The starting design was a 94-residue minibinder against prefoldin subunit 1 from the sponge Amphimedon queenslandica. All the structures and binding effects described here came from computer prediction, with no laboratory measurement behind them.

Target sequence: MADPELTKAFSEHHTKMIETNANVTRIQQQIEDHKSTARSSQLTERVIVSLPEGTRLYESIGRLFVLTAAAEVKEHMKTNQEEAQQKIKQLEKEKQTWETNLKQSEASIRELVSQKRK

Starting binder: SKKERRKELIEELEELIEELIEKARKKGKKNLPGVGFVFIDDDDDDDDDIKGIVLVINPNKGGKGRYIVIEAPNSKQVDEVLELLIEYLKELLQ

Structure prediction before any mutation:
């Protein structure tokens, strides 16, 4: 006869495993996207500072393109990099929370099994 | 020659763009980074047959990011802008 308490505990842990894997995968993809944004902004900044004198730069604002000084575009790229890095930090913390919660669930199962072996 | 050099740069740029599209397609991505545009001015029989270059850069994958348009200051400096775009795309492909 299967122990109902163990059966329920393993079923609940299995659900947490599925949720954790799905959320960690989603979060990791978001981290990669922000890393790509930060890298693209950095490359854009390098291109902007290397452009010939007299080069015209326009930024989109809504549906308009506005003539913008290179220094302003550079500052916007720097801000994009900083914002992306902050979002990455937040996402890494969220990812670790999911991973820690799953580890705690694993520890609970291990403890329950140990108690039942007696 | 200057016209031959420019044609080589444009050809290299086109190859890099094709490679970028293929890499995104292999990864299943539907959003591509910004792609440079080449404006060709019809100044017949002149060494300066491109008036400007438009590079559309979108560093934000979400599609609502800002776009930056880069316009070369004159036809003589188009090659310098093309070389920068080529290096930009090469690093982006890494």
């Amino acid at each position: 006869m299967a122990d109902p308490e163990l059966t329920k505990a393993f079923s609940e842990h299995h659900t947490k495993m599925i949720e954790t894997n799905a959320n960690v995968t989603r979060i990791q993809q978001q981290i990669e996207d922000h890393k790509s944004t930060a890298r693209s902004s950095q490359l854009t900044e390098r291109v902007i500072v290397s452009l010939p004198e007299g080069t015209r730069l326009y930024e989109s604002i809504g549906r308009l393109f506005v003539l913008t000084a290179a220094a302003e575009v550079k500052e916007h790229m720097k801000t994009n990099q900083e914002e992306a890095q902050q979002k990455i930090k937040q996402l890494e913390k969220e990812k670790q929370t999911w991973e820690t919660n799953l580890k705690q669930s694993e520890a609970s199962i291990r403890e329950l099994v140990s108690q039942k072996r007696k | 020659s200057k016209k031959e050099r420019r044609k080589e740069l444009i050809e290299e740029l086109e190859e890099l763009i094709e490679e970028l599209i293929e890499k995104a397609r292999k990864k299943g991505k539907k959003n591509l980074p910004g792609v440079g545009f080449v404006f060709i001015d019809d100044d017949d029989d002149d060494d300066d047959d491109i008036k400007g270059i438009v590079l559309v850069i979108n560093p934000n994958k979400g599609g609502k990011g800002r776009y930056i348009v880069i316009e070369a200051p004159n036809s003589k400096q188009v090659d310098e802008v093309l070389e920068l775009l080529i290096e930009y795309l090469k690093e982006l492909l890494q």

The binder's third strand paired with a target strand, with Tyr67, Val69 and Glu71 making backbone hydrogen bonds to the target's Ser60, Tyr58 and Arg56. Its second helix lay along the target's surface from Pro52 to Arg39, and a binder loop around Pro59 reached the target's Thr37 and Ser40. Each variant was built on the baseline, the best design up to that point.

## G65E + E80A

The binder's Gly65 only grazed the target's Ser60, while Glu80 rested against its Pro52. With G65E + E80A, the binder was predicted to bind less strongly. Glu65 still only grazed Ser60, and Ala80 had no lasting contact. Alanine may have been too short to reach Pro52, though losing glycine's flexibility could also have mattered.

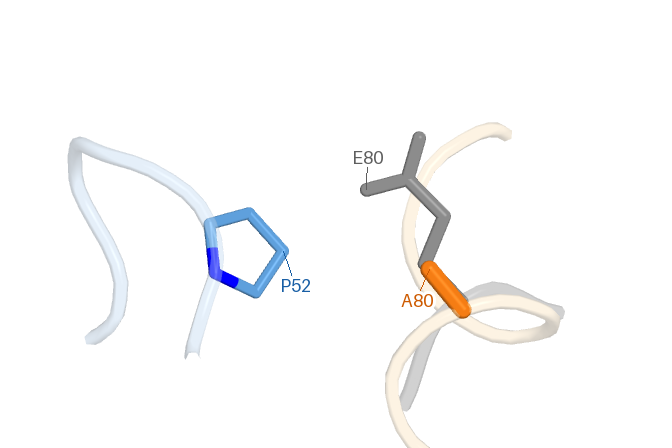
E80A near the target's Pro52, with the old side chain gray, the new one orange and target residues blue. Here and below, any dashes link polar atoms that lie close in one sampled model; the text goes by what most predictions agree on, which may be fewer bonds.

## P59V + E71F

The binder's Pro59 touched the target's Thr37 and Ser40, and Glu71 formed a salt bridge with its Arg56 and a hydrogen bond with Tyr58. The predicted interface was far worse than the baseline's, and the binder could not be placed reliably. Phenylalanine can make neither of those side-chain bonds, a plausible cause, but valine may also have altered the loop.

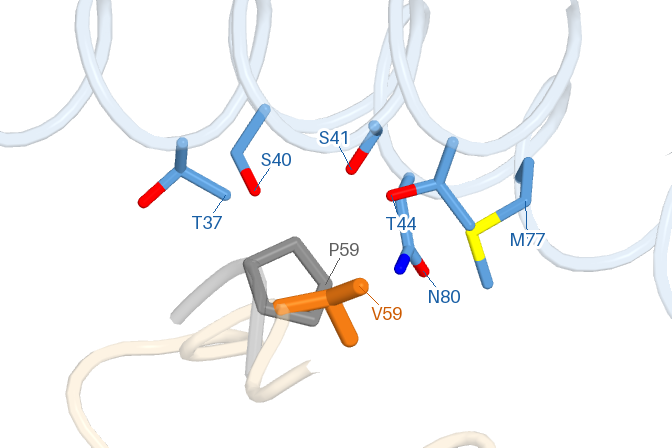
P59V with the target's Thr37, Ser40, Ser41, Thr44, Met77 and Asn80.

## L84F + Y88L

On the binder's second helix, Leu84 met the target's Ser50 and Leu51, and Tyr88 covered its Leu43, Thr44 and Val47. The computed outcome was a large loss, with no dependable binding arrangement. Both replacements were hydrophobic, so this surface probably required a particular shape as well.

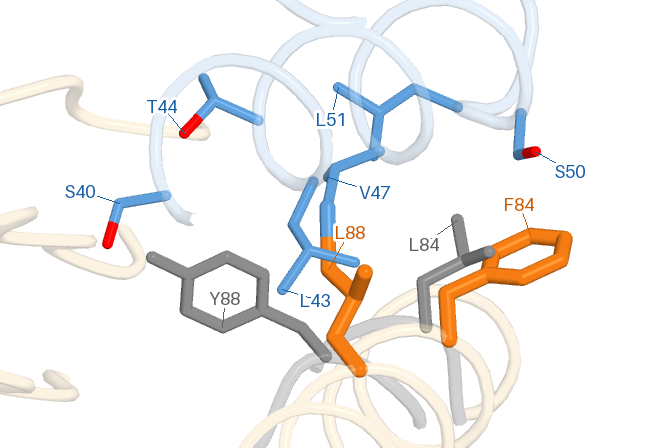
L84F and Y88L facing the target's Leu43, Thr44, Val47, Ser50 and Leu51.

## P59V + L92K

P59V returned at the loop beside the target's Thr37 and Ser40, now with a mutation of Leu92, which leaned on the target's Leu43. Predicted affinity fell sharply, and the binder's position became uncertain. Lysine put a charge near a hydrophobic contact and the target's arginines, though valine may have shared the blame.

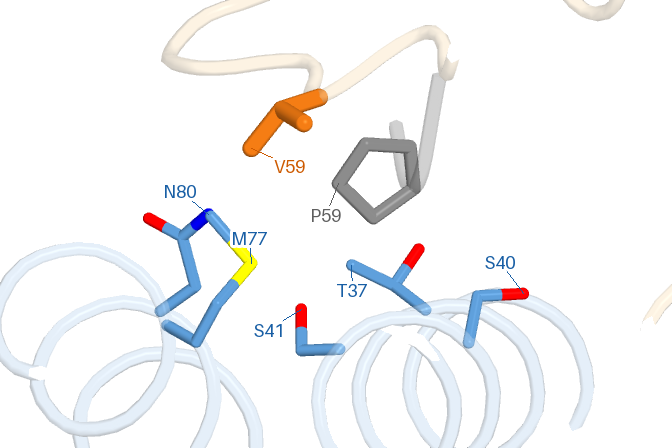
P59V near the target's Thr37, Ser40, Ser41, Met77 and Asn80.

## V69W + Q77M

The binder's Val69 sat in the paired strand against the target's Tyr58 and Phe65, while Gln77 touched its Pro52. Put simply, the variant was expected to stick less tightly. No trustworthy placement emerged. Tryptophan may have been too bulky beside two aromatic rings, but its effect was not separated from methionine's.

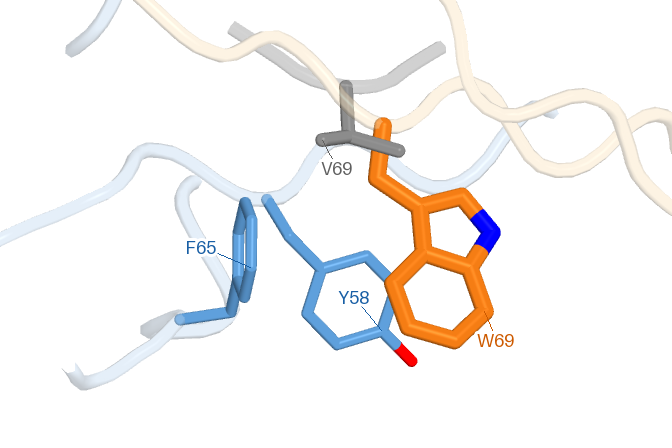
V69W beside the target's Tyr58 and Phe65.

## E71K + L92F

These mutations replaced Glu71, partner of the target's Arg56 and Tyr58, and Leu92, neighbor of its Leu43. Relative to the baseline, the variant was a far poorer predicted binder, with no settled position. Lysine presumably turned attraction to Arg56 into repulsion, and phenylalanine may have added crowding.

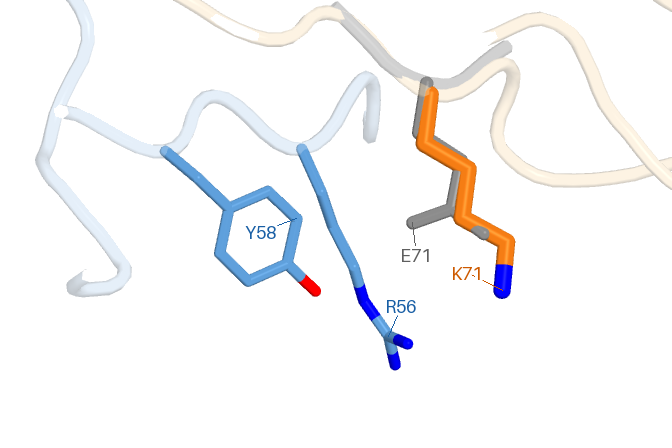
E71K with the target's Arg56 and Tyr58.

## E71S + E80P

Here the binder's Glu71, bonded to the target's Arg56 and Tyr58, changed along with Glu80, which touched its Pro52. The binder was predicted to bind less strongly, and its placement was unreliable. Serine cannot form the salt bridge, and proline tends to disrupt a helix, so either could have been responsible.

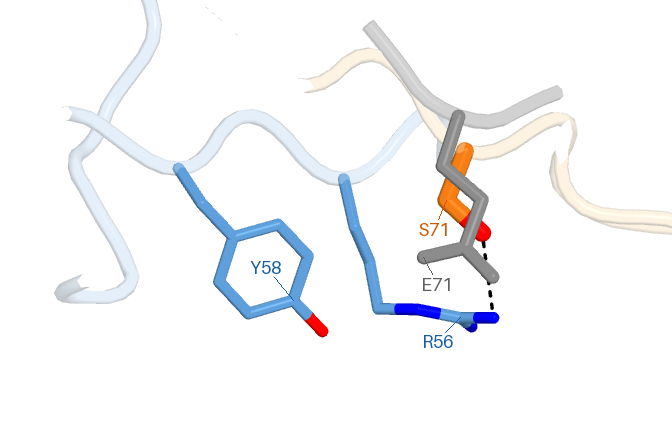
E71S next to the target's Arg56 and Tyr58.

## N60Y + Y88N

The binder's Asn60 only brushed the target's Thr37, whereas Tyr88 spanned its Leu43, Thr44 and Val47. The modelled interface came out far worse, without a convincing bound structure. Small, polar asparagine seemed a poor cover for that largely hydrophobic patch, although the new loop tyrosine may have contributed.

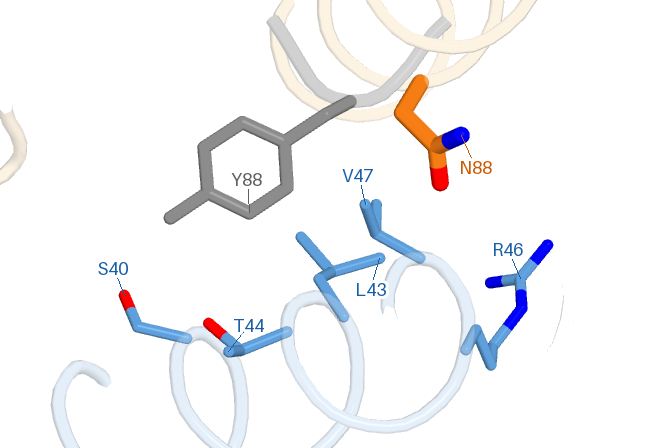
Y88N, laid onto the earlier design's pose, with the target's Leu43, Thr44 and Val47.

## E80D + E91D

The binder's Glu80 touched the target's Pro52, and Glu91 contacted its Arg39 and Leu43 while forming a salt bridge with Arg46. The predicted result was a large loss, and no reliable complex was found. Aspartate keeps the charge but is shorter and less suited to helices, so two together may have unsettled the second helix.

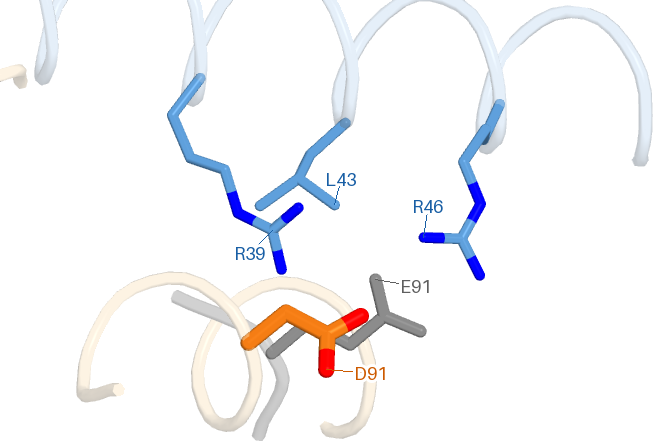
E91D among the target's Arg39, Leu43 and Arg46.

## K61N + R66H

In the loop before the binder's third strand, Lys61 had no steady contact and Arg66 hydrogen-bonded to the target's His76. Predicted affinity rose, and this variant became the baseline. Asn61 lightly touched the target's Asp33 and Thr37, and His66 its Ser60. Such faint contacts did not explain the gain.

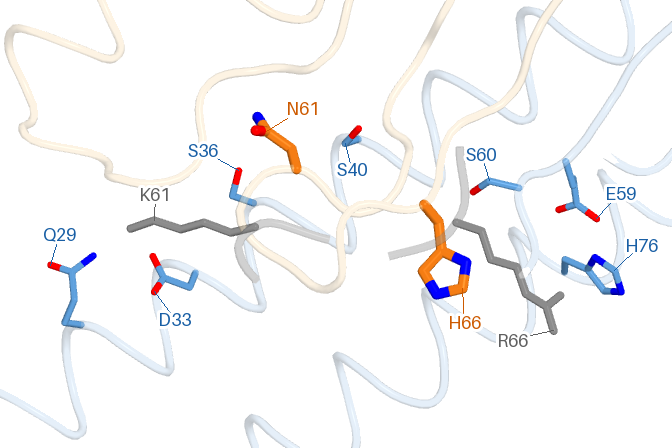
K61N and R66H with the target's Asp33, Ser36, Glu59, Ser60 and His76.

## L13A + E80R

Leu13, in the binder's first helix, had no regular contact with the target, while Glu80 lay against the target's Pro52. The variant was expected to stick more tightly, and both mutations were carried forward. Ala13 stayed out of the interface, and Arg80 kept the Pro52 contact, perhaps because it is long and helix-friendly like glutamate. Elsewhere, Asn61 and Gly65 gained hydrogen bonds to the target's Ser36 and Ser60, while some packing was lost. Neither mutation could be credited alone.

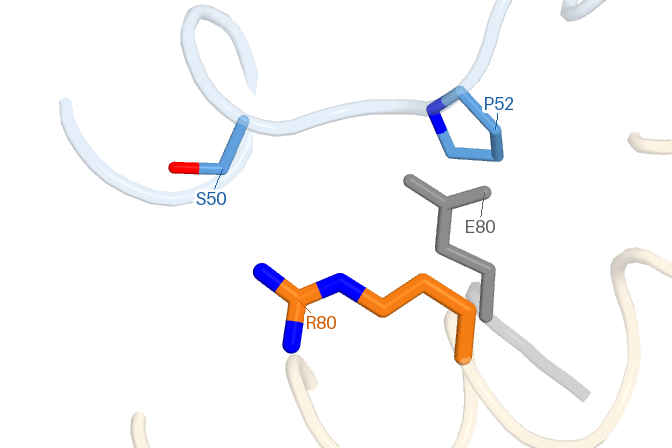
E80R near the target's Ser50 and Pro52.

## K3R + L32M

Neither Lys3, in the binder's first helix, nor Leu32, in a loop, touched the target consistently. The variant was an equivalent binder in the prediction, so the baseline stayed. Both new residues also lacked steady contacts. The binder's Glu91 gained a salt bridge to the target's Arg46 while Lys29 lost one to its Asp33, possibly an even trade.

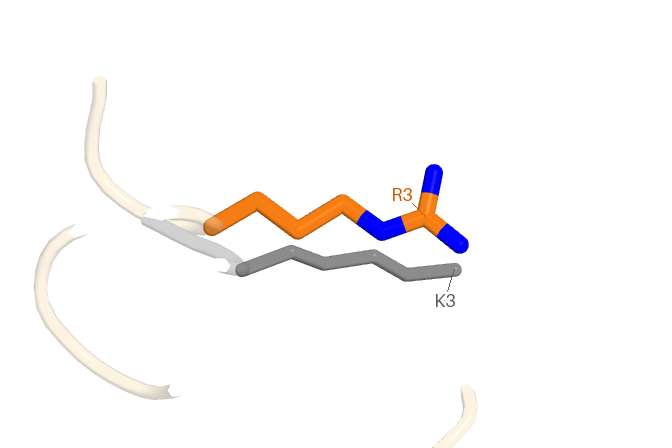
K3R, with no target residue close enough to be drawn.

## I70L + L84R

The binder's Ile70 nestled against the target's Leu51 and Leu57, and Leu84 against its Ser50 and Leu51. With I70L + L84R, predicted binding was much weaker. Leu70 kept both partners, but Arg84 lost Leu51, and hydrogen bonds to the target's Ser60 and Glu53 disappeared. A charge in place of hydrophobic packing was the likelier cause, though it was not tested alone.

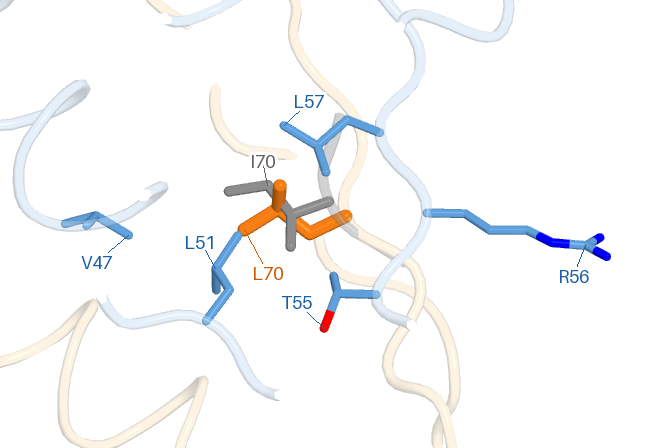
I70L with the target's Val47, Leu51 and Leu57.

## K30P + P59L

The binder's loop residue Lys30 had no stable contact, and Pro59 by now rested on the target's Met77. The predicted interface was better, making this the new baseline. Pro30 made no steady contact either, but Leu59 reached both Ser40 and Met77. The binder's Pro33 also met Ser40, and Asn61 and His66 gained hydrogen bonds to the target's Thr37 and Asn80, while those from Asn61 to Ser36 and Gly65 to Ser60 were lost. Leucine, which extends farther than proline or valine, may have filled the space better, and Pro30 may have stiffened its own loop.

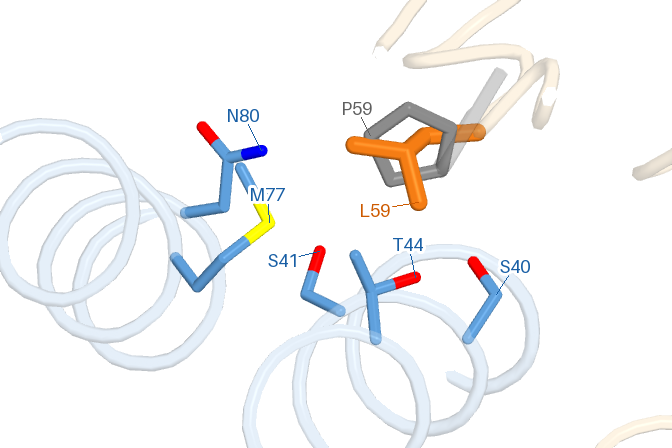
P59L with the target's Ser40, Ser41, Thr44, Met77 and Asn80.

## E4K + Y88M

Glu4, in the binder's first helix, had no persistent contact, while Tyr88 covered the target's Leu43 and Val47. The computed outcome was a loss. Lys4 stayed out of the interface, and Met88 touched both of tyrosine's partners plus Thr44, but the binder's Pro33, Asn61 and Ile68 lost contacts. A flexible chain may have supported the interface less well than a ring, although E4K was not ruled out.

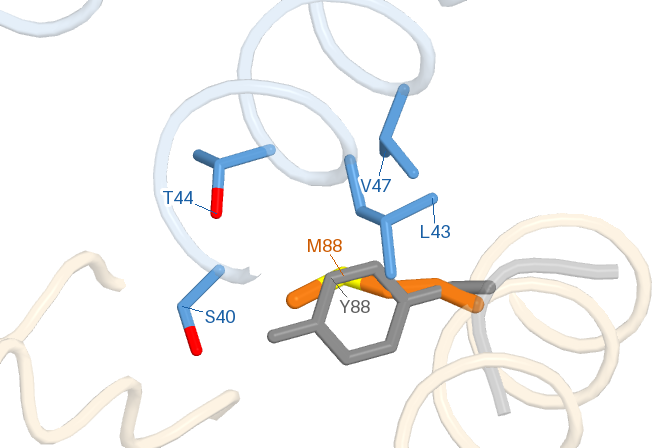
Y88M against the target's Ser40, Leu43, Thr44 and Val47.

## D47L + E91A

The binder's loop residue Asp47 had no steady contact, and Glu91 now formed a salt bridge with the target's Arg39 while touching its Leu43. Predicted affinity held about steady, and the baseline was kept. Leu47 stayed out of the interface and Ala91 retained Leu43, but the Arg39 bridge vanished, as did one from the binder's Glu87 to the target's Arg46. Those charge pairs apparently added little.

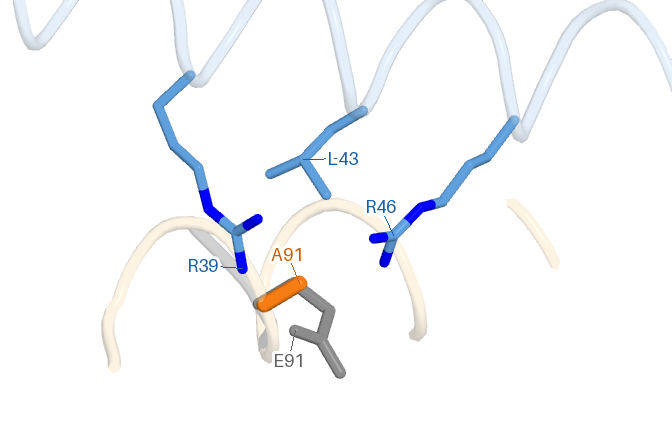
E91A beside the target's Arg39, Leu43 and Arg46.

## I21P + H66R

Ile21, in the binder's first helix, did not regularly touch the target, while His66 hydrogen-bonded to the target's Glu59 and Asn80. The variant was expected to stick about as before and was not adopted. Pro21 made no steady contact, and Arg66 kept Asn80 but lost Glu59. Gains and losses elsewhere may have cancelled, and histidine did not appear essential.

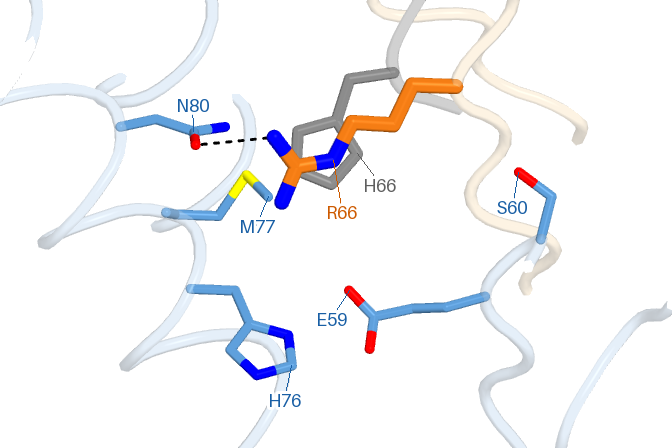
H66R with the target's Glu59, Ser60, His76, Met77 and Asn80.

## The final design

The best design carried L13A + K30P + P59L + K61N + R66H + E80R. It had a confidently modelled interface and was predicted to bind far better than the start.

Final binder: SKKERRKELIEEAEELIEELIEKARKKGKPNLPGVGFVFIDDDDDDDDDIKGIVLVINLNNGGKGHYIVIEAPNSKQVDRVLELLIEYLKELLQ

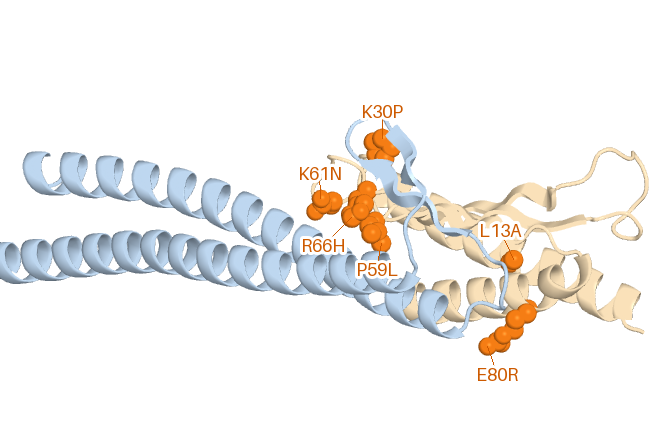
The final complex, with the target pale blue, the binder pale orange and side chains that differ from the start as orange spheres.

## What this target wants

Because mutations came in pairs, lessons about single positions remained inferences. The predictions favored keeping the strand pairing through the binder's Tyr67, Val69 and Glu71. That meant a compact side chain at 69, hydrophobic ones at 68 and 70 facing the target's Met77 and Leu57, and glutamate opposite its Arg56. Every variant that replaced Glu71 fared worse.

On the second helix, the predictions favored Leu84, Tyr88 and Leu92 over the target's Leu51, Val47 and Leu43, with a long side chain at 80. Variants with positive charge or extra bulk at 84 or 92, a smaller residue at 88, or proline or aspartate in this helix all did worse, whereas Glu91's salt bridge seemed dispensable. The loop before the third strand offered room for predicted gains, with leucine at 59 between the target's Ser40 and Met77, asparagine at 61 near its Thr37, and histidine or arginine at 66 reaching its Asn80.